Interviewer: The target is L-rhamnose mutarotase from bacteria, and the binder is a nanobody. Both are numbered sequentially along the chains shown here, so the nanobody's numbers follow no antibody scheme.

Target sequence: MTKRYTMALDLKDDPTLIAEYEKFHQAVWPEIQKSIKDAGIEVMEIYRWENRLFMIMETTEDFSFEKKAAMDAANPKVREWEDLMWTYQQGLPGVPEGEKWQVMNKIFEL

Starting nanobody: QVQLVESGGGLVQVGGSLRLSCVVSGSYSEGALMGWYRQAPGKRREMVADIFNEDLIDYAGSVKGRFTISRDNAKKTSYLQMNNVKPEDTGVYYCRLAFRDIYWGQGTQVTVSS

Folding the sequences together gives this model.
């Protein structure tokens, strides 16, 4: 049985930076793609409207954010990628500094 | 500490050619986005070209077919080959690198004379 998460984040509201963010997602570094798969993430989709991002993830049952964080901390390429992405991204209001993607609550299911 | 140094600017006649270089000192990655921007007097800085690799290159419409961007990862260098230059190509050309952060060079002047 897979797990599903939805998450939100903003981009800095600058057309040039938004365009570059999208360009990087046409050529996501192979090491980053591997890190995502190794963490047990089977599906990852990112959508944009204006400067707002939404991510949908589907994961294996043994996936956890804690395990992913530990794997990321041990991977210099993930740090490089996350630092670069942060130059384009900005946190949602009220989010502590350094935290990025925020998991959203499901409020309806048909 | 990442620094970008442009070179190769100068005076060039209409229809002529000029090659700009941008050397990166410090941290560098093949996954970086390297680019060239330009700014004419009284105008906004505009993208001219950028490159990830030979399969992912973009050009501004005004320079497509005349300018060629390339990169040499071993030398940490990007090049802008400017051919068939026009008066409207006059401006300060800035190198840009997106890798862990966004970096700009100091700019190099290109002046196209008739």
């Amino acid at each position: 049985m897979t797990k599903r998460y939805t998450m939100a984040l903003d981009l800095k509201d600058d057309p040039t930076l938004i365009a570059e963010y999208e360009k990087f997602h046409q050529a996501v570094w192979p090491e980053i793609q591997k890190s995502i798969k190794d963490a047990g993430i089977e599906v990852m989709e990112i959508y944009r409207w204006e400067n707002r991002l939404f991510m949908i993830m589907e994961t294996t049952e043994d996936f956890s954010f804690e395990k992913k964080a530990a794997m990321d901390a041990a991977n210099p390429k993930v740090r490089e990628w996350e630092d670069l992405m942060w130059t384009y991204q900005q946190g949602l209001p009220g989010v502590p500094e350094g935290e990025k993607w925020q998991v959203m609550n499901k409020i309806f299911e048909l | 500490q990442v620094q970008l140094v442009e070179s190769g600017g100068g005076l060039v006649q209409v229809g002529g050619s000029l090659r700009l270089s941008c050397v990166v000192s410090g941290s560098y990655s093949e996954g970086a986005l390297m680019g060239w921007y330009r700014q004419a007097p009284g105008k906004r800085r505009e993208m001219v070209a950028d490159i990830f690799n030979e399969d992912l290159i973009d050009y501004a419409g005004s320079v497509k077919g005349r300018f060629t961007i390339s990169r040499d990862n071993a030398k940490k260098t990007s090049y802008l080959q400017m051919n068939n230059v026009k008066p409207e190509d006059t401006g300060v050309y800035y190198c840009r690198l997106a890798f862990r952060d966004i970096y700009w060079g100091q700019g190099t002047q290109v002046t196209v004379s008739s």

All structures and binding effects discussed here are computed predictions; none comes from a laboratory measurement. The first design makes two changes in the second binding loop, CDR2: N53T/E54A. How does it compare with the starting nanobody?

Designer: It is predicted to improve binding, so both changes enter the baseline. The contacts offer only a modest explanation. In the starting model, neither Asn53 nor Glu54 holds a lasting contact with the target. Afterwards, Thr53 lightly brushes the target's Ala27, while Ala54 still touches nothing. Nearby, the nanobody's Leu56 gains a contact with the target's Gln26. Because the two changes arrive together, the gain can't be assigned to either one.

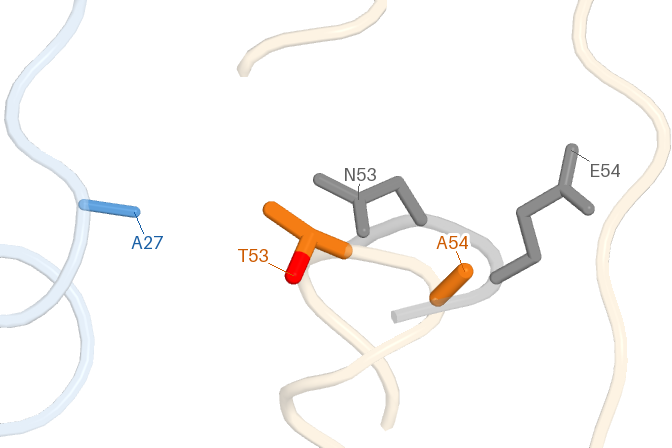
N53T/E54A beside the target's Ala27, with the old side chains in gray, the new ones in orange and the target in blue. Dashes in these pictures mark polar contacts in a single prediction; the text follows the consensus of the predictions, so the two can differ.

Interviewer: The next design is E30D/A98P. One change is in CDR1, the first binding loop, and the other is in CDR3, the third. What happens?

Designer: This pair is predicted to impair binding severely, and the baseline keeps Glu30 and Ala98. In the baseline, Glu30 has no lasting partner on the target, while Ala98 rests against the target's Phe24. With both changes in place, the model no longer settles on a placement it can trust, so there are no new contacts to read. Proline stiffens a backbone, which may disturb CDR3, but the pair doesn't show which change does the harm.

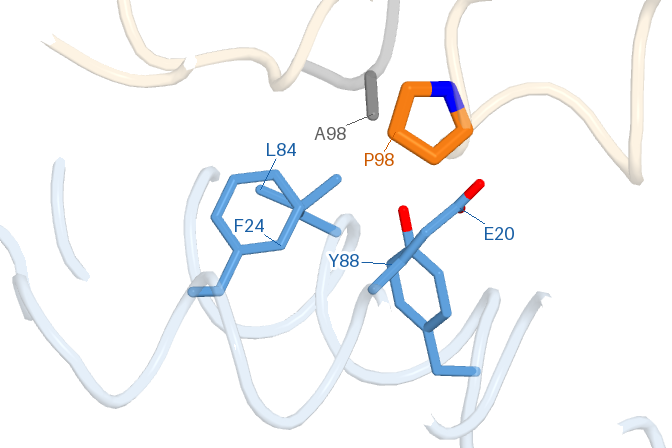
A98P, shown with the target's Glu20, Phe24, Leu84 and Tyr88.

Interviewer: I102V, near the end of CDR3, trims a greasy side chain by a single carbon. Does so small a change matter?

Designer: Yes, a large loss in binding is predicted, and Ile102 stays. In the baseline, Ile102 lies against the target's Tyr88. Valine is just as greasy but slightly smaller, so it may fill the space beside that ring less well. That is a tentative reading, since the variant has no reliable pose and the predicted penalty is big for such a small trim.

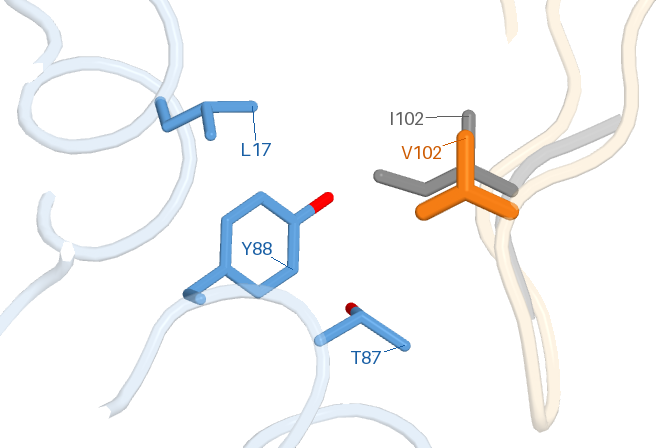
I102V, shown with the target's Leu17, Thr87 and Tyr88.

Interviewer: F52Y, in CDR2, keeps the aromatic ring and adds a hydroxyl group. What does the prediction say?

Designer: This change is predicted to improve binding, and Tyr52 joins Thr53 and Ala54 in the baseline. Phe52 already lies against the target's Lys23, Phe24 and Ala27. Tyr52 keeps all three contacts, and its side chain adds a hydrogen bond to the backbone of Ala27. The likely benefit is that the new polar group finds a partner while the ring's contacts survive.

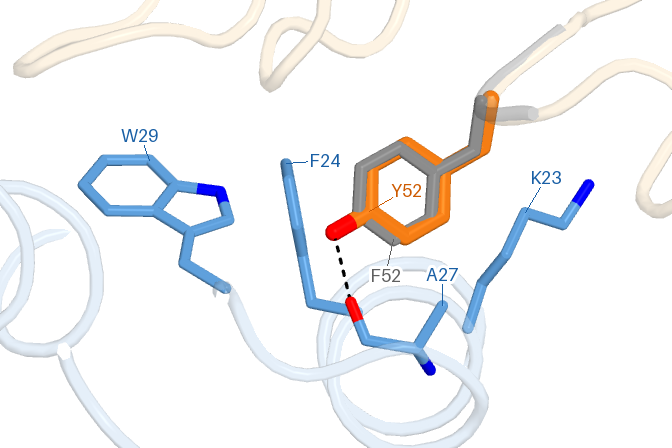
F52Y, shown with the target's Lys23, Phe24, Ala27 and Trp29.

Interviewer: In CDR3, R96N replaces a long, positively charged side chain with a short, neutral one. How does that design fare?

Designer: Binding is predicted to be strongly impaired, so Arg96 remains. In the baseline, Arg96 forms a salt bridge with the target's Glu20, a pairing of opposite charges. Asparagine is polar but uncharged and can't replace that pairing, which probably contributes to the loss. The model finds no dependable placement for this variant, so its remaining contacts are unknown.

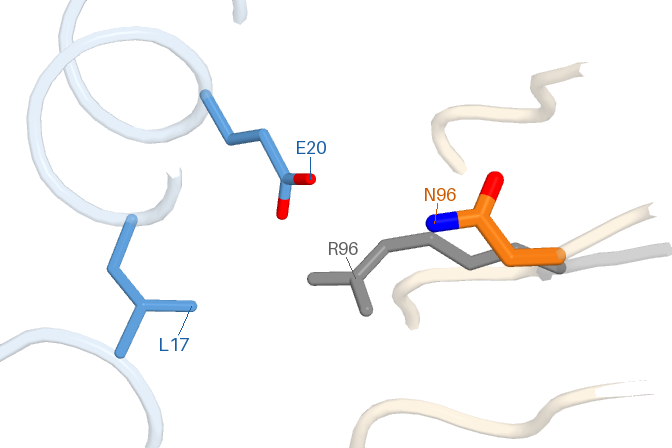
R96N, shown with the target's Leu17 and Glu20.

Interviewer: Another CDR3 arginine changes in R100W, this time to a large aromatic residue. Does the added bulk compensate for the missing charge?

Designer: Not according to the model: the change is predicted to impair binding by a wide margin, and Arg100 stays. Arg100 both touches the target's Glu80 and forms a salt bridge with it. Trp100 still touches Glu80, but the salt bridge is gone. The nanobody's Ile102 also loses its contact with the target's Tyr88. The missing positive charge is a plausible cause, since contact with Glu80 alone doesn't preserve the predicted binding.

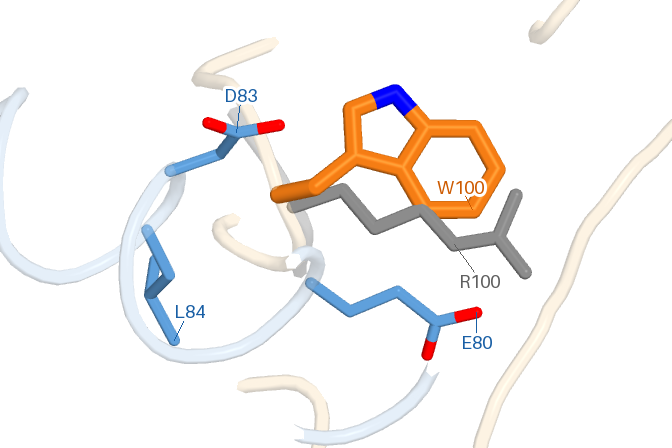
R100W, shown with the target's Glu80, Asp83 and Leu84.

Interviewer: R100L tests the same position with a smaller, greasy side chain. Is that any easier to accommodate?

Designer: R100L is also predicted to impair binding, though less drastically than R100W, and the baseline is unchanged. Leu100 touches Glu80 but, like Trp100, can't form the salt bridge. Other contacts disappear too: the nanobody's Leu33 leaves the target's Lys23, and its Tyr37 loses both its contact with Thr16 and its hydrogen bond to Glu20. Loss of the positive charge again fits the result.

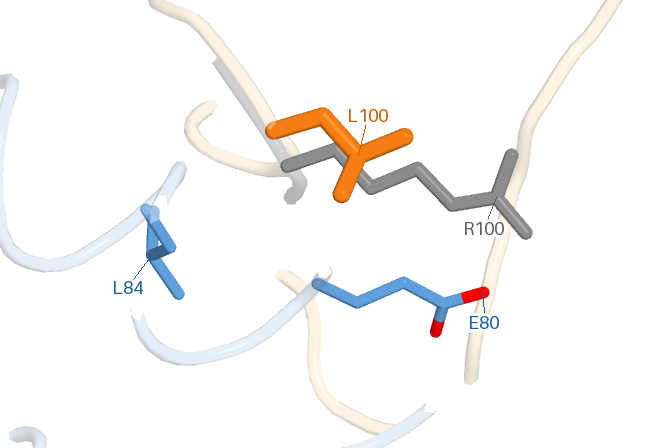
R100L, shown with the target's Glu80 and Leu84.

Interviewer: Back in CDR2, Y52L/L56P changes two residues that both touch the target. What is the outcome?

Designer: The pair is predicted to impair binding greatly, so Tyr52 and Leu56 are both retained. Tyr52 has its contacts with Lys23, Phe24 and Ala27 and its hydrogen bond to Ala27's backbone, while Leu56 sits against Gln26. Leu52 has neither an aromatic ring nor a hydroxyl, so it can't reproduce what Tyr52 does. Pro56 may add a problem of its own, and the two effects can't be separated. No trustworthy pose emerges for the variant.

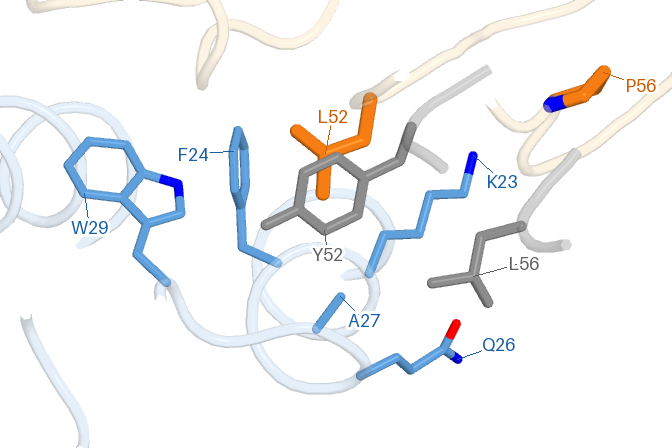
Y52L/L56P, shown with the target's Lys23, Phe24, Gln26, Ala27 and Trp29.

Interviewer: L33W enlarges a greasy CDR1 side chain. Is there room for it?

Designer: Apparently not, as binding is predicted to be much impaired, and Leu33 stays. Leu33 touches the target's Glu20, Lys23 and Phe24. Tryptophan is far larger, and its bulk may not fit where leucine does. The model's failure to find a convincing placement is compatible with that idea but doesn't prove it.

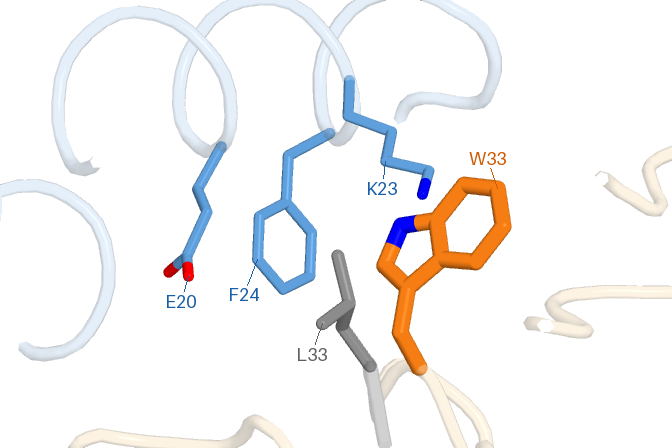
L33W, shown with the target's Glu20, Lys23 and Phe24.

Interviewer: G31L/R96Y changes CDR1 and CDR3 together, with tyrosine now replacing Arg96. What does the model make of it?

Designer: It is predicted to impair binding severely, and Gly31 and Arg96 remain in the baseline. Gly31 makes a backbone hydrogen bond to the target's Trp29. Leu31 gives that up, although its side chain rests against the same tryptophan. Tyr96 still touches Glu20 and hydrogen-bonds to it, but the salt bridge is lost. As with R96N, losing the positive charge may matter, yet the shared result can't be pinned on either change.

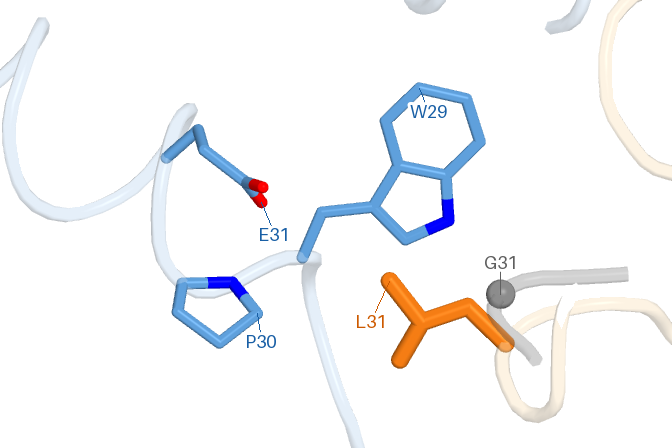
G31L, shown with the target's Trp29, Pro30 and Glu31.

Interviewer: A98P returns, now without E30D and in a baseline that contains Tyr52. Does proline behave differently here?

Designer: It does: this design is predicted to improve binding, and Pro98 enters the baseline alongside Tyr52, Thr53 and Ala54. The whole nanobody shifts on the target. Ala98's contact with Phe24 gives way to light touches on Glu20, Leu84, Thr87 and Tyr88. The nanobody's Ser29 gains a contact and a hydrogen bond with Glu80, and Tyr52 now reaches Glu20. In exchange, Gly31 loses its hydrogen bond to Trp29, Leu33 its contact with Lys23, and Tyr37 its contact with Thr16. Proline's stiffness may favor a useful loop shape. The earlier failure could reflect E30D or the Phe52 present then; these designs don't decide between them.

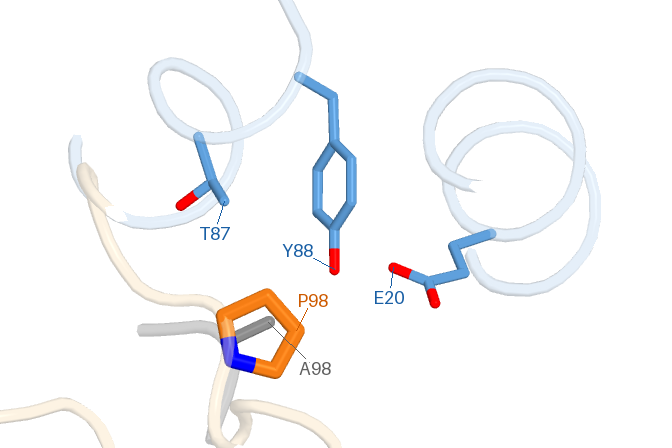
A98P, with the old nanobody laid onto the new pose, shown with the target's Glu20, Thr87 and Tyr88.

Interviewer: L56I, in CDR2, only rearranges the branching of a greasy side chain. Does the prediction register it?

Designer: Hardly: predicted binding is about the same, so the baseline keeps Leu56. In the shifted pose Leu56 touches the target's Lys23, and Ile56 does likewise. The two side chains are equal in size and similarly greasy, which probably explains the neutral result. One backbone hydrogen bond, from the nanobody's Arg100 to the target's Lys12, disappears without a noticeable predicted cost.

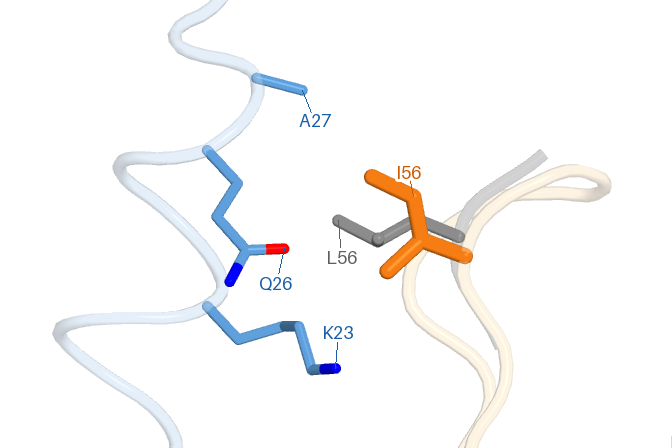
L56I, shown with the target's Lys23, Gln26 and Ala27.

Interviewer: Y52K replaces the CDR2 tyrosine with a flexible, positively charged side chain. Can lysine do the job?

Designer: The model suggests it can't. Y52K is predicted to impair binding heavily, and Tyr52 stays. In the current baseline, Tyr52 lies against Glu20, Lys23 and Phe24. Lysine loses the aromatic ring, which the two better-ranked residues here, phenylalanine and tyrosine, share. That loss is a reasonable explanation, but with no reliable pose for the variant, its actual contacts can't be described.

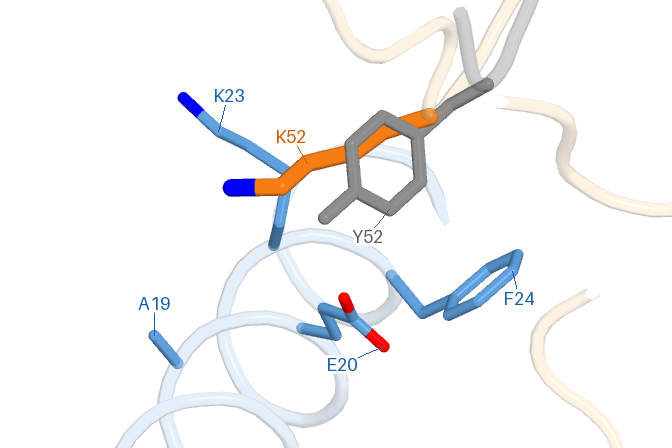
Y52K, laid onto the earlier design's pose, shown with the target's Ala19, Glu20, Lys23 and Phe24.

Interviewer: L33A takes the CDR1 leucine in the opposite direction from L33W, making it smaller. Is that tolerated?

Designer: No, a large drop in binding is predicted here as well, and Leu33 is kept. Leu33 now touches Glu20 and Phe24. Alanine is too short to cover as much surface, which may leave a gap. Taken with L33W, this suggests that an intermediate size suits the position, although neither variant gives a pose worth interpreting closely.

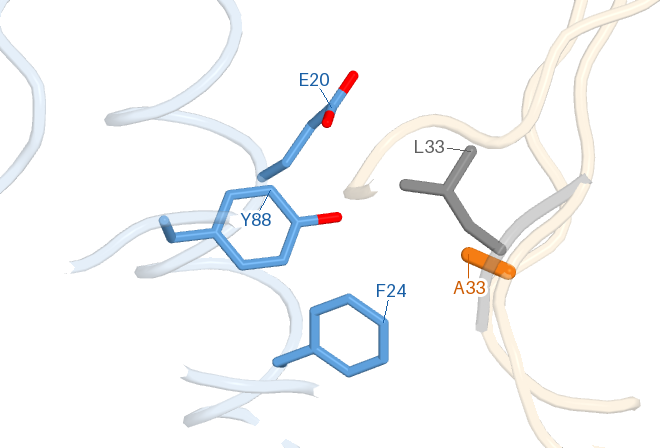
L33A, laid onto the earlier design's pose, shown with the target's Glu20, Phe24 and Tyr88.

Interviewer: S29A/D58H changes a small polar residue in CDR1 and an acidic one in CDR2. What is the effect?

Designer: Together they are predicted to impair binding badly, so Ser29 and Asp58 stay. Ser29 touches and hydrogen-bonds to the target's Glu80, and Asp58 forms a salt bridge with Lys23. Alanine lacks the hydroxyl, and histidine lacks the negative charge, so both partnerships are at risk. How much each loss contributes is unknown, and the variant's placement is unresolved.

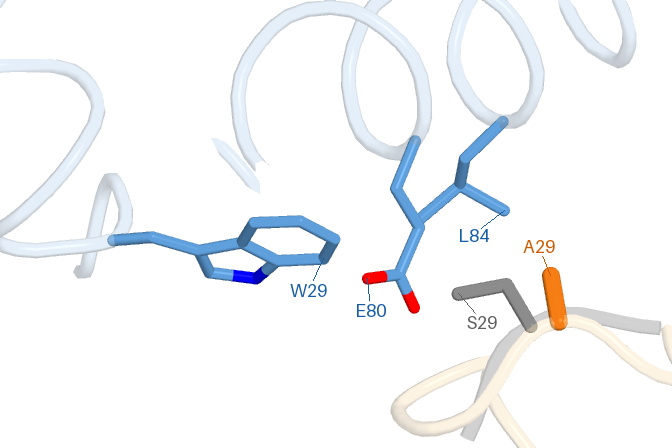
S29A, laid onto the earlier design's pose, shown with the target's Trp29, Glu80 and Leu84.

Interviewer: A32R/D101N puts a positive charge into CDR1 and removes a negative one from CDR3. How does the model judge that exchange?

Designer: It is predicted to impair binding strongly, despite some attractive new contacts, and the baseline doesn't change. Ala32 only grazes Phe24 and Leu84, whereas Arg32 forms a salt bridge with Asp83, a hydrogen bond to Thr87 and a contact with Leu84. Asp101's faint touch on Thr87 vanishes with asparagine. Elsewhere, Asp58 gains contact with Lys23, and Phe99 gains a backbone hydrogen bond to Thr87 but leaves Asp83 and Leu84. Ser29 also loses its contact with Glu80. The listed contacts don't clearly explain so large a penalty, nor do they separate the two changes.

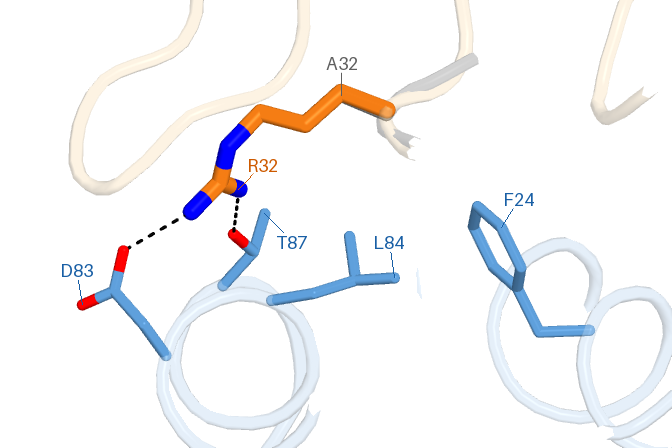
A32R, shown with the target's Phe24, Asp83, Leu84 and Thr87.

Interviewer: R100E reverses the charge at a CDR3 position already tested with tryptophan and leucine. What follows?

Designer: Binding is predicted to be profoundly impaired, and Arg100 stays. In this pose Arg100 forms a salt bridge with the target's Asp83, touches Asp83 and Trp86, and makes backbone hydrogen bonds to Lys12 and Thr87. Glutamate would bring a negative charge towards an acidic patch, so repulsion is a likely factor. The model offers no confident arrangement for the variant.

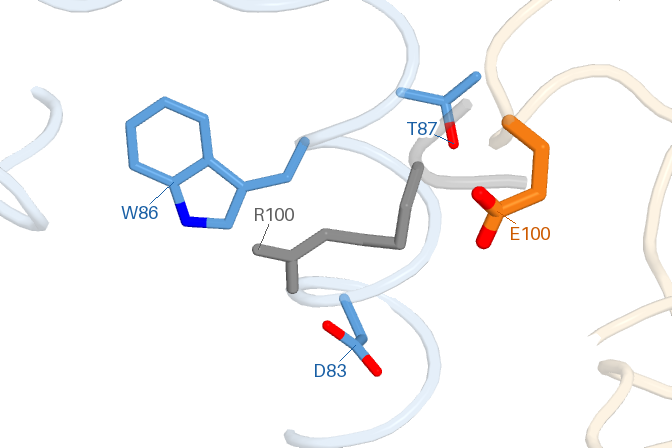
R100E, laid onto the earlier design's pose, shown with the target's Asp83, Trp86 and Thr87.

Interviewer: Which design stands as the overall best?

Designer: It is the one that adds A98P to F52Y and N53T/E54A. Its binding is predicted to be far better than the starting nanobody's, and its modelled interface is confident.

Final nanobody: QVQLVESGGGLVQVGGSLRLSCVVSGSYSEGALMGWYRQAPGKRREMVADIYTADLIDYAGSVKGRFTISRDNAKKTSYLQMNNVKPEDTGVYYCRLPFRDIYWGQGTQVTVSS

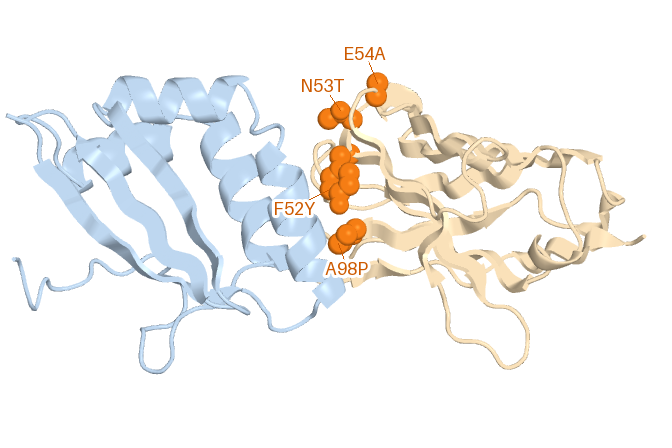
The whole final complex, with the target in pale blue, the nanobody in pale orange and the side chains that differ from the start as orange spheres.

Interviewer: What, then, does this target want from a binder?

Designer: The predictions favor positive charge in CDR3 facing the target's acidic residues. Arg96 pairs with Glu20, and Arg100 pairs with Asp83 in the final pose, having paired with Glu80 earlier. Every replacement tried at position 100 ranks lower, as do both designs that change Arg96, though one of those also changes Gly31.

Around the target's Lys23 and Phe24, the predictions favor an aromatic residue at 52, with tyrosine ahead of phenylalanine, and a leucine at 33, where both larger and smaller side chains do poorly. Position 56 accepts leucine or isoleucine equally; proline there is suspect, but was tested only alongside Y52L. Asp58 supplies a negative partner for Lys23, and Ser29 a hydrogen bond to Glu80. Both look worth keeping, though they were changed only together.

Proline at 98 is favored in the Tyr52 background, and Ile102 was best left alone when tested in the earlier pose. What to avoid is losing or reversing the CDR3 arginines' charge, giving up the ring at 52, or resizing Leu33. A32R/D101N adds a caution: new contacts, even a salt bridge, don't guarantee better predicted binding.